Designing a minibinder against a phage protein

Target phage protein: MVNKKVKGKQLKNKKNDNKVIIKGREYEITLSLGVLAELEDIYGDVDAAMKALQSKKVRPYIDFMYAIMVLEDGNENLTRREVGRMLDMDFINDLIGKTEVAMKNSFGEADENENMGE

Starting binder: SEMDILTSLLLALLHANYGKVLSKMGETKEAKKRYREAIKYFRKAIKLDPDLENAKELLKISEEKVS

Here is the predicted structure of the unmutated complex.
């Protein structure tokens, strides 16, 4: 039952919203300050994390995907192990695409707020 | 490669996020520095794949933040 509705609707919304499916569960992606804080916890500072990503080794991709998702509502029990089990090119592409949409939306929200009071 | 595109997009997104956070904190000079890094990596990704429409939009936004 869950798979039937989730498959049809979320495939379409997945391309144009900020949601991803992990182990049959839907997660909302919002790019927040917490992503940077999580990377600081793992690597010591954000620039070290970015340098590790440039090494193109697998561990940094797991850490970055985890950091993007872990602080969102409903993701409290997400682990790096779960992210690692799902890691493939389709997952990475989907997550990055959803993160781009979330970033665009966050800039739109700022513009909207600026216009309302003035 | 596809991995090179994805690495560049991730770096761009994180620098842009950092720039946005710094701007909200009133750290305008440091925010622009981070947006300039985001611009660099968005351009690298788009050069590798010119069909990255979301990246092009985010590049334009980042350029507006540093102008």
């Amino acid at each position: 039952m869950v798979n039937k509705k989730v498959k049809g609707k979320q495939l379409k919304n997945k391309k144009n919203d900020n949601k991803v499916i992990i182990k049959g569960r839907e997660y909302e992606i919002t790019l927040s300050l917490g992503v940077l804080a999580e990377l600081e916890d793992i690597y010591g500072d954000v620039d070290a994390a970015m340098k590790a990503l440039q090494s193109k080794k697998v561990r940094p991709y797991i850490d970055f995907m985890y950091a993007i998702m872990v602080l969102e509502d409903g993701n409290e029990n997400l682990t790096r192990r779960e992210v690692g089990r799902m890691l493939d090119m389709d997952f990475i592409n989907d997550l990055i695409g959803k993160t781009e949409v979330a970033m665009k939306n966050s800039f739109g929200e700022a513009d909207e707020n600026e216009n309302m009071g003035e | 490669s596809e991995m090179d595109i994805l690495t560049s997009l991730l770096l761009a997104l994180l620098h842009a996020n950092y720039g946005k956070v710094l701007s909200k904190m009133g750290e305008t000079k440091e925010a622009k520095k981070r947006y300039r890094e985001a611009i660099k990596y968005f351009r690298k990704a788009i050069k590798l794949d010119p069909d990255l429409e979301n990246a092009k939009e985010l590049l334009k936004i980042s350029e507006e933040k540093v102008s």

All structures and effects on binding described here are computer predictions, with no laboratory measurement behind them.

Problem: Binder L10 touches target L53, Y61, M65 and I96, while binder L11 touches target M50, L53 and Q54. What do L10->E and L11->F do together?

Solution: The variant ranks far worse, and the start remains the incumbent, the best design so far. No reliable bound arrangement emerges. Burying a charge among oily residues is probably costly, though either substitution could be responsible.

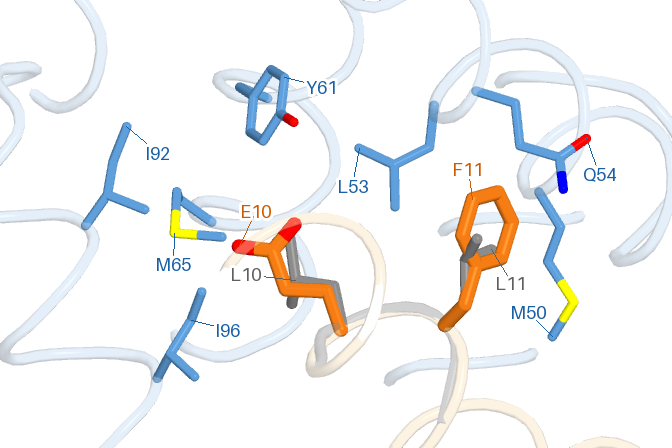
L10->E and L11->F are overlaid on the earlier pose near target M50, L53 and Y61, with old side chains gray, new ones orange and target residues blue. In every panel, a dashed line is a polar contact in that particular model; a bond that most other predictions lack is treated as absent in the text.

Problem: Binder L6 meets target I92, N93 and I96, V21 meets target L33, and Y35 meets target F107. How do L6->F, V21->I and Y35->E fare?

Solution: This combination ranks worse. F6 and I21 reach more target residues, but E35 lets go of F107 and the binder shifts, loosening L10. Those losses may outweigh the gains.

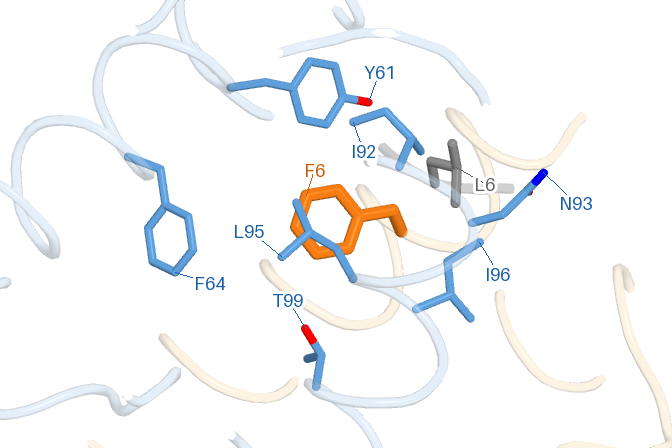
L6->F is shown with target Y61, I92 and I96.

Problem: Binder L6 has the same partners, H15 touches target M50, and N17 touches target L31 and M103 and hydrogen-bonds to the S32 backbone. What about L6->W, H15->Y and N17->F?

Solution: The variant ranks better and becomes the incumbent. W6 adds target Y61, M89 and a hydrogen bond to N93, Y15 keeps M50, and F17 trades its hydrogen bond for contact with S32 and L36. The rings probably cover more hydrophobic surface, though their shares are unknown.

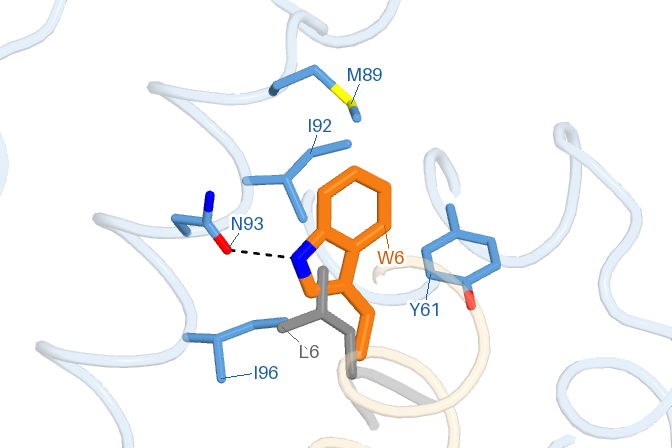
L6->W is shown with target Y61, M89 and N93.

Problem: Binder T7 touches target L53 and K56 and hydrogen-bonds to Y61. What follows from T7->L?

Solution: It ranks worse. Leucine keeps L53 and K56 but loses the bonding to Y61, suggesting that threonine's hydroxyl matters.

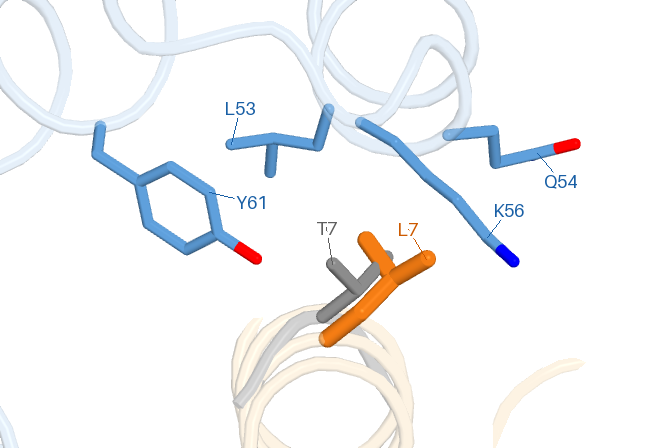
T7->L is shown with target L53, K56 and Y61.

Problem: Binder L10 touches target L53, Y61 and I96. K20 hydrogen-bonds to target S106 and touches F107, while N54 touches target E100 and hydrogen-bonds to K104. How do L10->A, K20->N and N54->D compare?

Solution: Together they rank far worse. A10 hardly reaches the target, N20 loses the bond to the S106 backbone, and D54 pairs with K104 but sits near negative E100. A cavity and charge repulsion are both plausible causes.

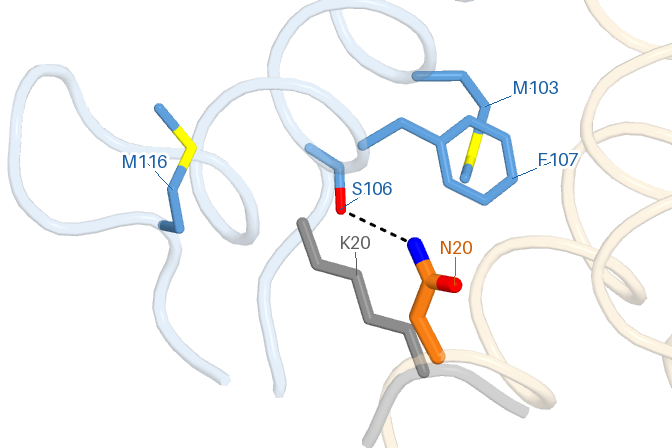
K20->N is shown with target S106 and F107.

Problem: Binder L11 lies against target M50, L53 and Q54. What does L11->F do alone?

Solution: Even alone, it ranks far worse. F11 loses M50, and binder W6 loses target M89. The rigid ring seems to fit poorly where leucine sat.

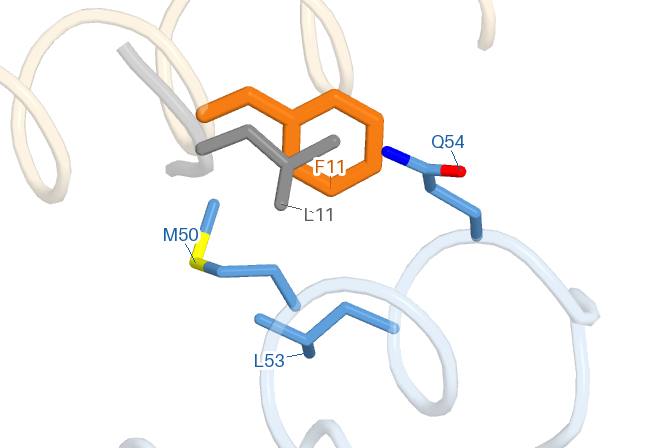
L11->F is shown with target M50, L53 and Q54.

Problem: Binder K65 touches target F107. Does K65->L matter?

Solution: The ranking is about the same, so the incumbent stays. Leucine also touches F107, perhaps standing in for lysine's carbon chain.

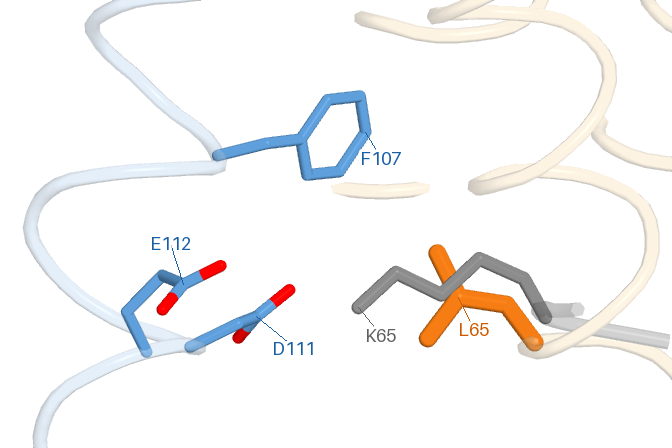
K65->L is shown with target F107, D111 and E112.

Problem: Binder E2 touches target M89, Y18 touches target L36 and V46, and E57 forms a salt bridge with target K104. What comes of E2->L, Y18->F and E57->Y?

Solution: The variant ranks about level and is not kept. F18 retains only V46, while L2 and Y57 merely graze the target. The lost contacts may be dispensable, or the effects may cancel.

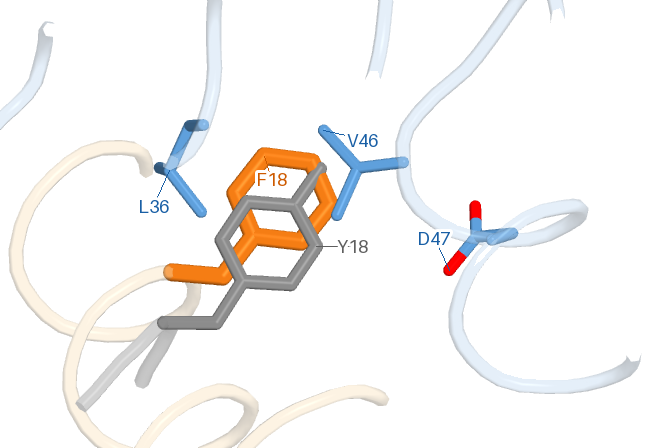
Y18->F is shown with target L36, V46 and D47.

Problem: Binder E2 touches target M89, and L58 touches target E100, M103, K104 and F107. How do E2->S and L58->I perform?

Solution: The pair ranks better and is carried forward. S2 hydrogen-bonds to target N93, and I58 keeps M103 and F107. Binder A16 gains F107, and the A55 backbone bonds to E100, so the helices may sit more snugly.

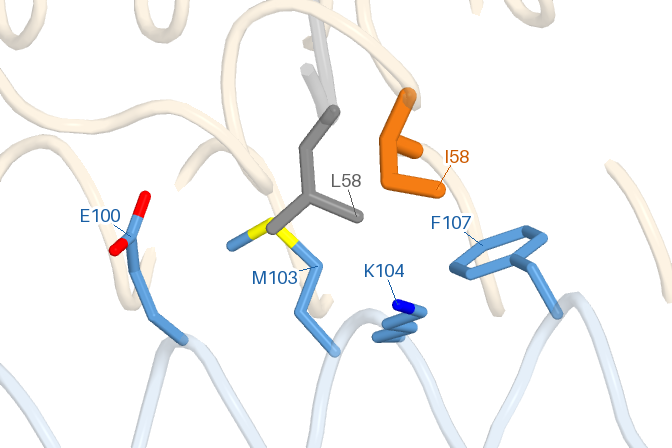
L58->I is shown with target M103 and F107.

Problem: Binder S2 hydrogen-bonds to target N93, F17 touches target L31, S32 and L36, and the A55 backbone bonds to target E100. What happens with S2->W, F17->I and A55->L?

Solution: The result ranks far worse. W2 meets target M89 and I92, I17 loses S32, and L55 touches E100 without the bond. The binder moves and its R34 loses a salt bridge to target D47, suggesting a disturbed overall fit.

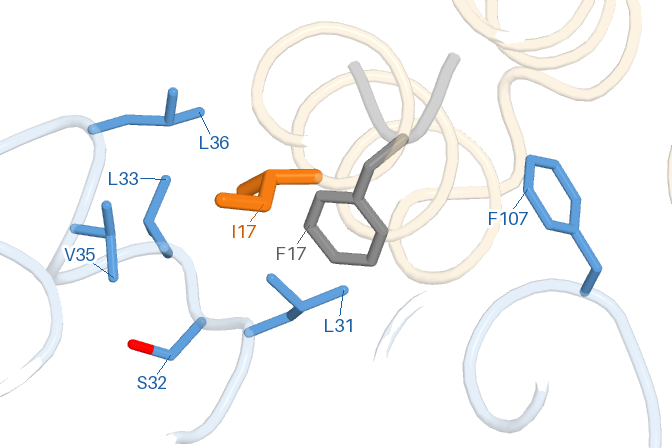
F17->I is shown with target L31, S32 and L36.

Problem: Binder F17 rests against target L31, S32 and L36. How does F17->W fare?

Solution: Tryptophan ranks worse, although it keeps those partners and adds a hydrogen bond to the S32 backbone. The contacts do not explain the drop.

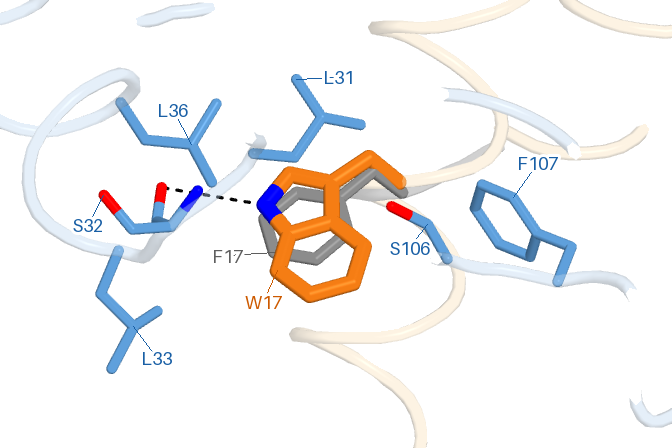
F17->W is shown with target L31, S32 and L36.

Problem: In the current incumbent, binder K65 has no lasting target contact. What does K65->L do here?

Solution: The ranking hardly moves, and lysine stays. Leucine makes no lasting contact either, which probably explains the indifference.

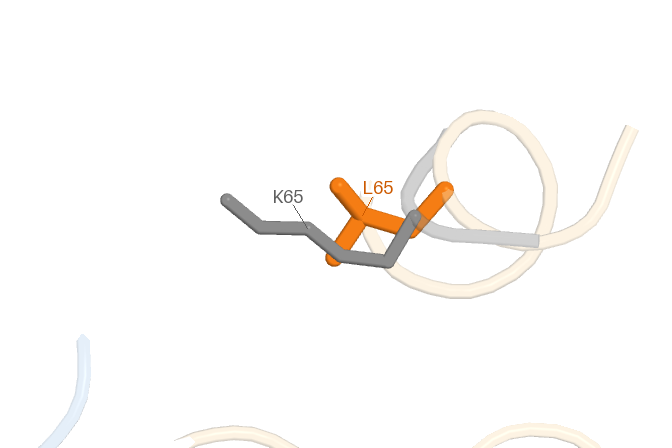
K65->L is shown with no target residue near enough to draw.

Problem: Binder F17 still meets target L31, S32 and L36. What about F17->N, restoring the starting residue?

Solution: It ranks far worse. N17 offers only a hydrogen bond to the L31 backbone. A small polar side chain apparently cannot replace the ring's hydrophobic contact.

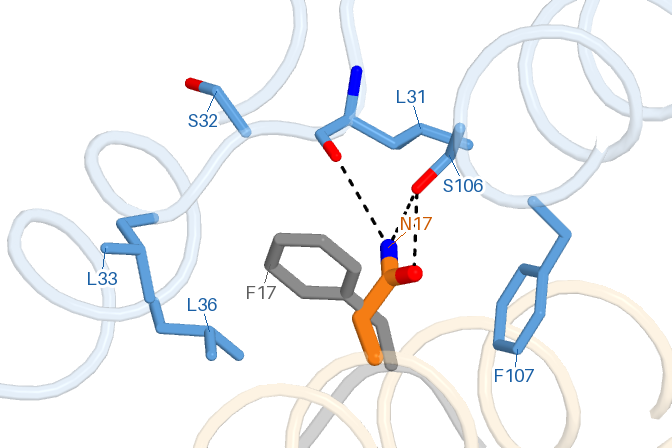
F17->N is shown with target L31, S32 and L36.

Problem: Binder A16 touches target F107, next to F17 on target L31, S32 and L36. How do A16->L and F17->M compare?

Solution: They rank worse. L16 keeps F107, while M17 gains L33 and F107 but loses L31. Flexible methionine may fit less well than phenylalanine, though L16 could contribute.

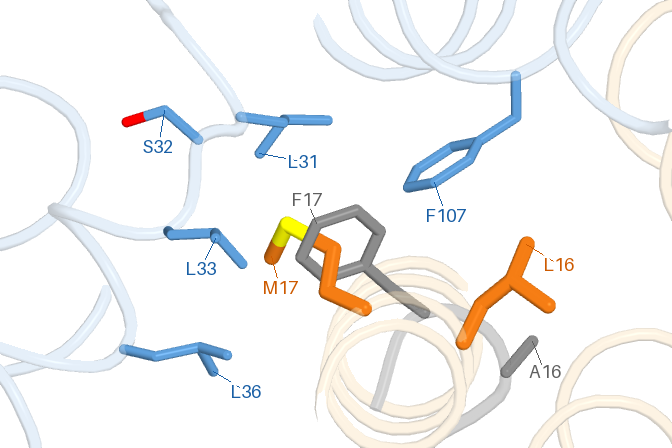
A16->L and F17->M are shown with target L31, L36 and F107.

Problem: Binder Y41 touches and hydrogen-bonds to target Q54, while Y35 and E64 have no persistent target partners. What follows from Y35->V, Y41->F and E64->K?

Solution: This variant ranks better and takes over as incumbent. F41 touches Q54 without the bond, V35 and K64 remain unengaged, and binder K20 gains target E112. The contacts offer no clear explanation, though added positive charge may suit the target's acidic tail.

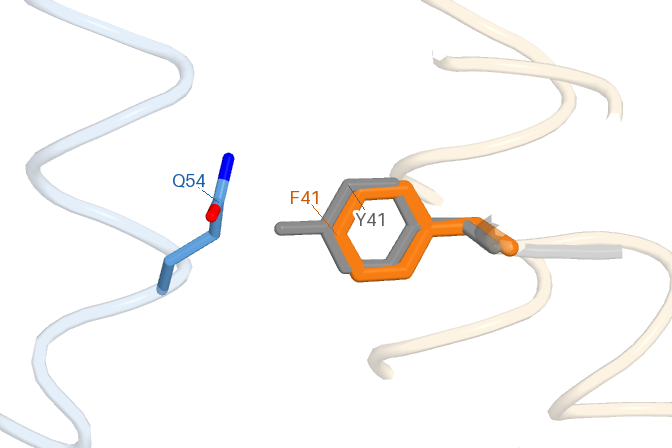
Y41->F is shown with target Q54.

Problem: Binder W6 now touches target Y61, M65, I92, L95 and I96 and hydrogen-bonds to T99. Y15 touches target M50 and hydrogen-bonds to Q54, while K64 has no steady partner. What do W6->I, Y15->V and K64->V do?

Solution: The set ranks worse. I6 loses M65 and the T99 bond, V15 loses the Q54 bond, and V64 stays unengaged. The smaller side chains probably give up useful bulk and bonding.

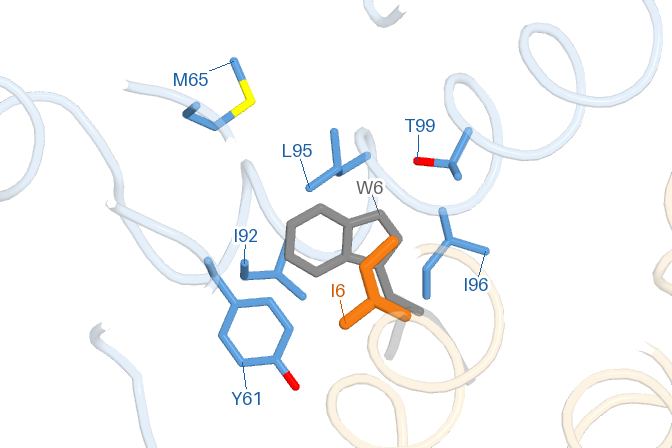
W6->I is shown with target Y61, I96 and T99.

Problem: Binder L13 touches target L31, M103 and F107. How does L13->Y fare?

Solution: Tyrosine ranks better and is kept. It retains those partners, reaches A102 and S106, and hydrogen-bonds to S106 and the backbones of L31 and A102. The ring likely preserves the hydrophobic contact while its hydroxyl satisfies nearby polar groups.

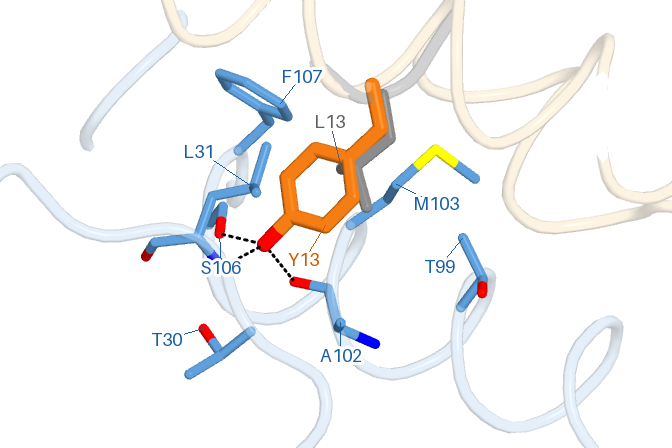
L13->Y is shown with target L31, A102 and S106.

Problem: Binder L11 touches target M50, L53 and Q54, and binder E53 skims target E100. What about L11->Y and E53->Q?

Solution: The variant ranks far worse. Both positions keep their partners, but binder W6 loses target Y61 and F64, and T7 loses its bond to Y61. Given the result for L11->F, the ring is the likelier cause.

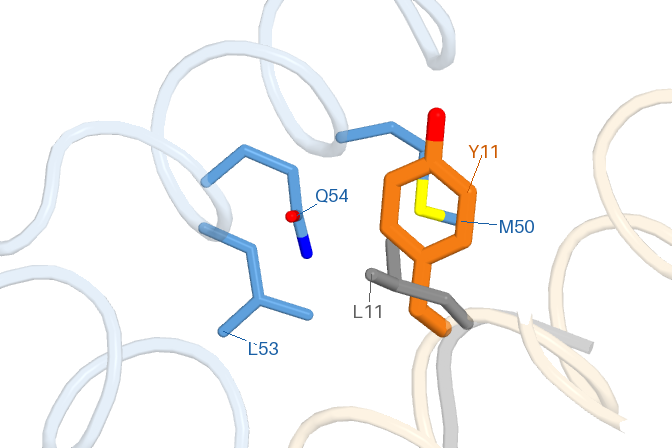
L11->Y is shown with target M50, L53 and Q54.

The best design overall is the L13->Y variant, which also carries E2->S, L6->W, H15->Y, N17->F, Y35->V, Y41->F, L58->I and E64->K. It ranks far better than the start, with a confidently predicted interface.

Final binder: SSMDIWTSLLLAYLYAFYGKVLSKMGETKEAKKRVREAIKFFRKAIKLDPDLENAKEILKISEKKVS

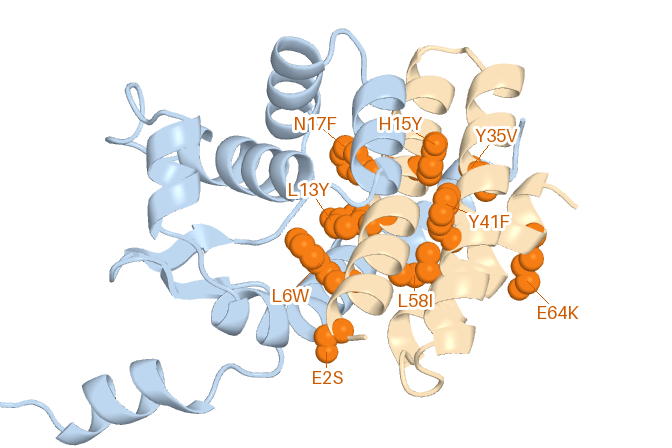
The final complex shows the target in pale blue, the binder in pale orange and side chains changed from the start as orange spheres.

The predictions favor a binder whose first helix lays well-fitted hydrophobic side chains along the target. Single substitutions give the firmest lessons. Binder position 11 prefers leucine against target M50, L53 and Q54, and position 17 prefers phenylalanine against target L31 and L36. Position 13 benefits from tyrosine, bonding to target L31, A102 and S106, and position 7 suits threonine, bonding to target Y61.

Grouped substitutions suggest, less firmly, tryptophan at binder position 6 near target I92 and I96, leucine at 10 near target L53, tyrosine at 15 near target M50, and isoleucine at 58 near target M103 and F107. Around this core, the final model pairs binder K20, K24, K64 and K65 with the target's acidic tail, although leucine at 65 made little difference in earlier designs.

The predictions argue against rings at binder position 11, losing the hydroxyl at 7, replacing phenylalanine at 17 with something larger or small and polar, and probably a charged or tiny residue at 10. An extra hydrogen bond or contact does not by itself promise a better design.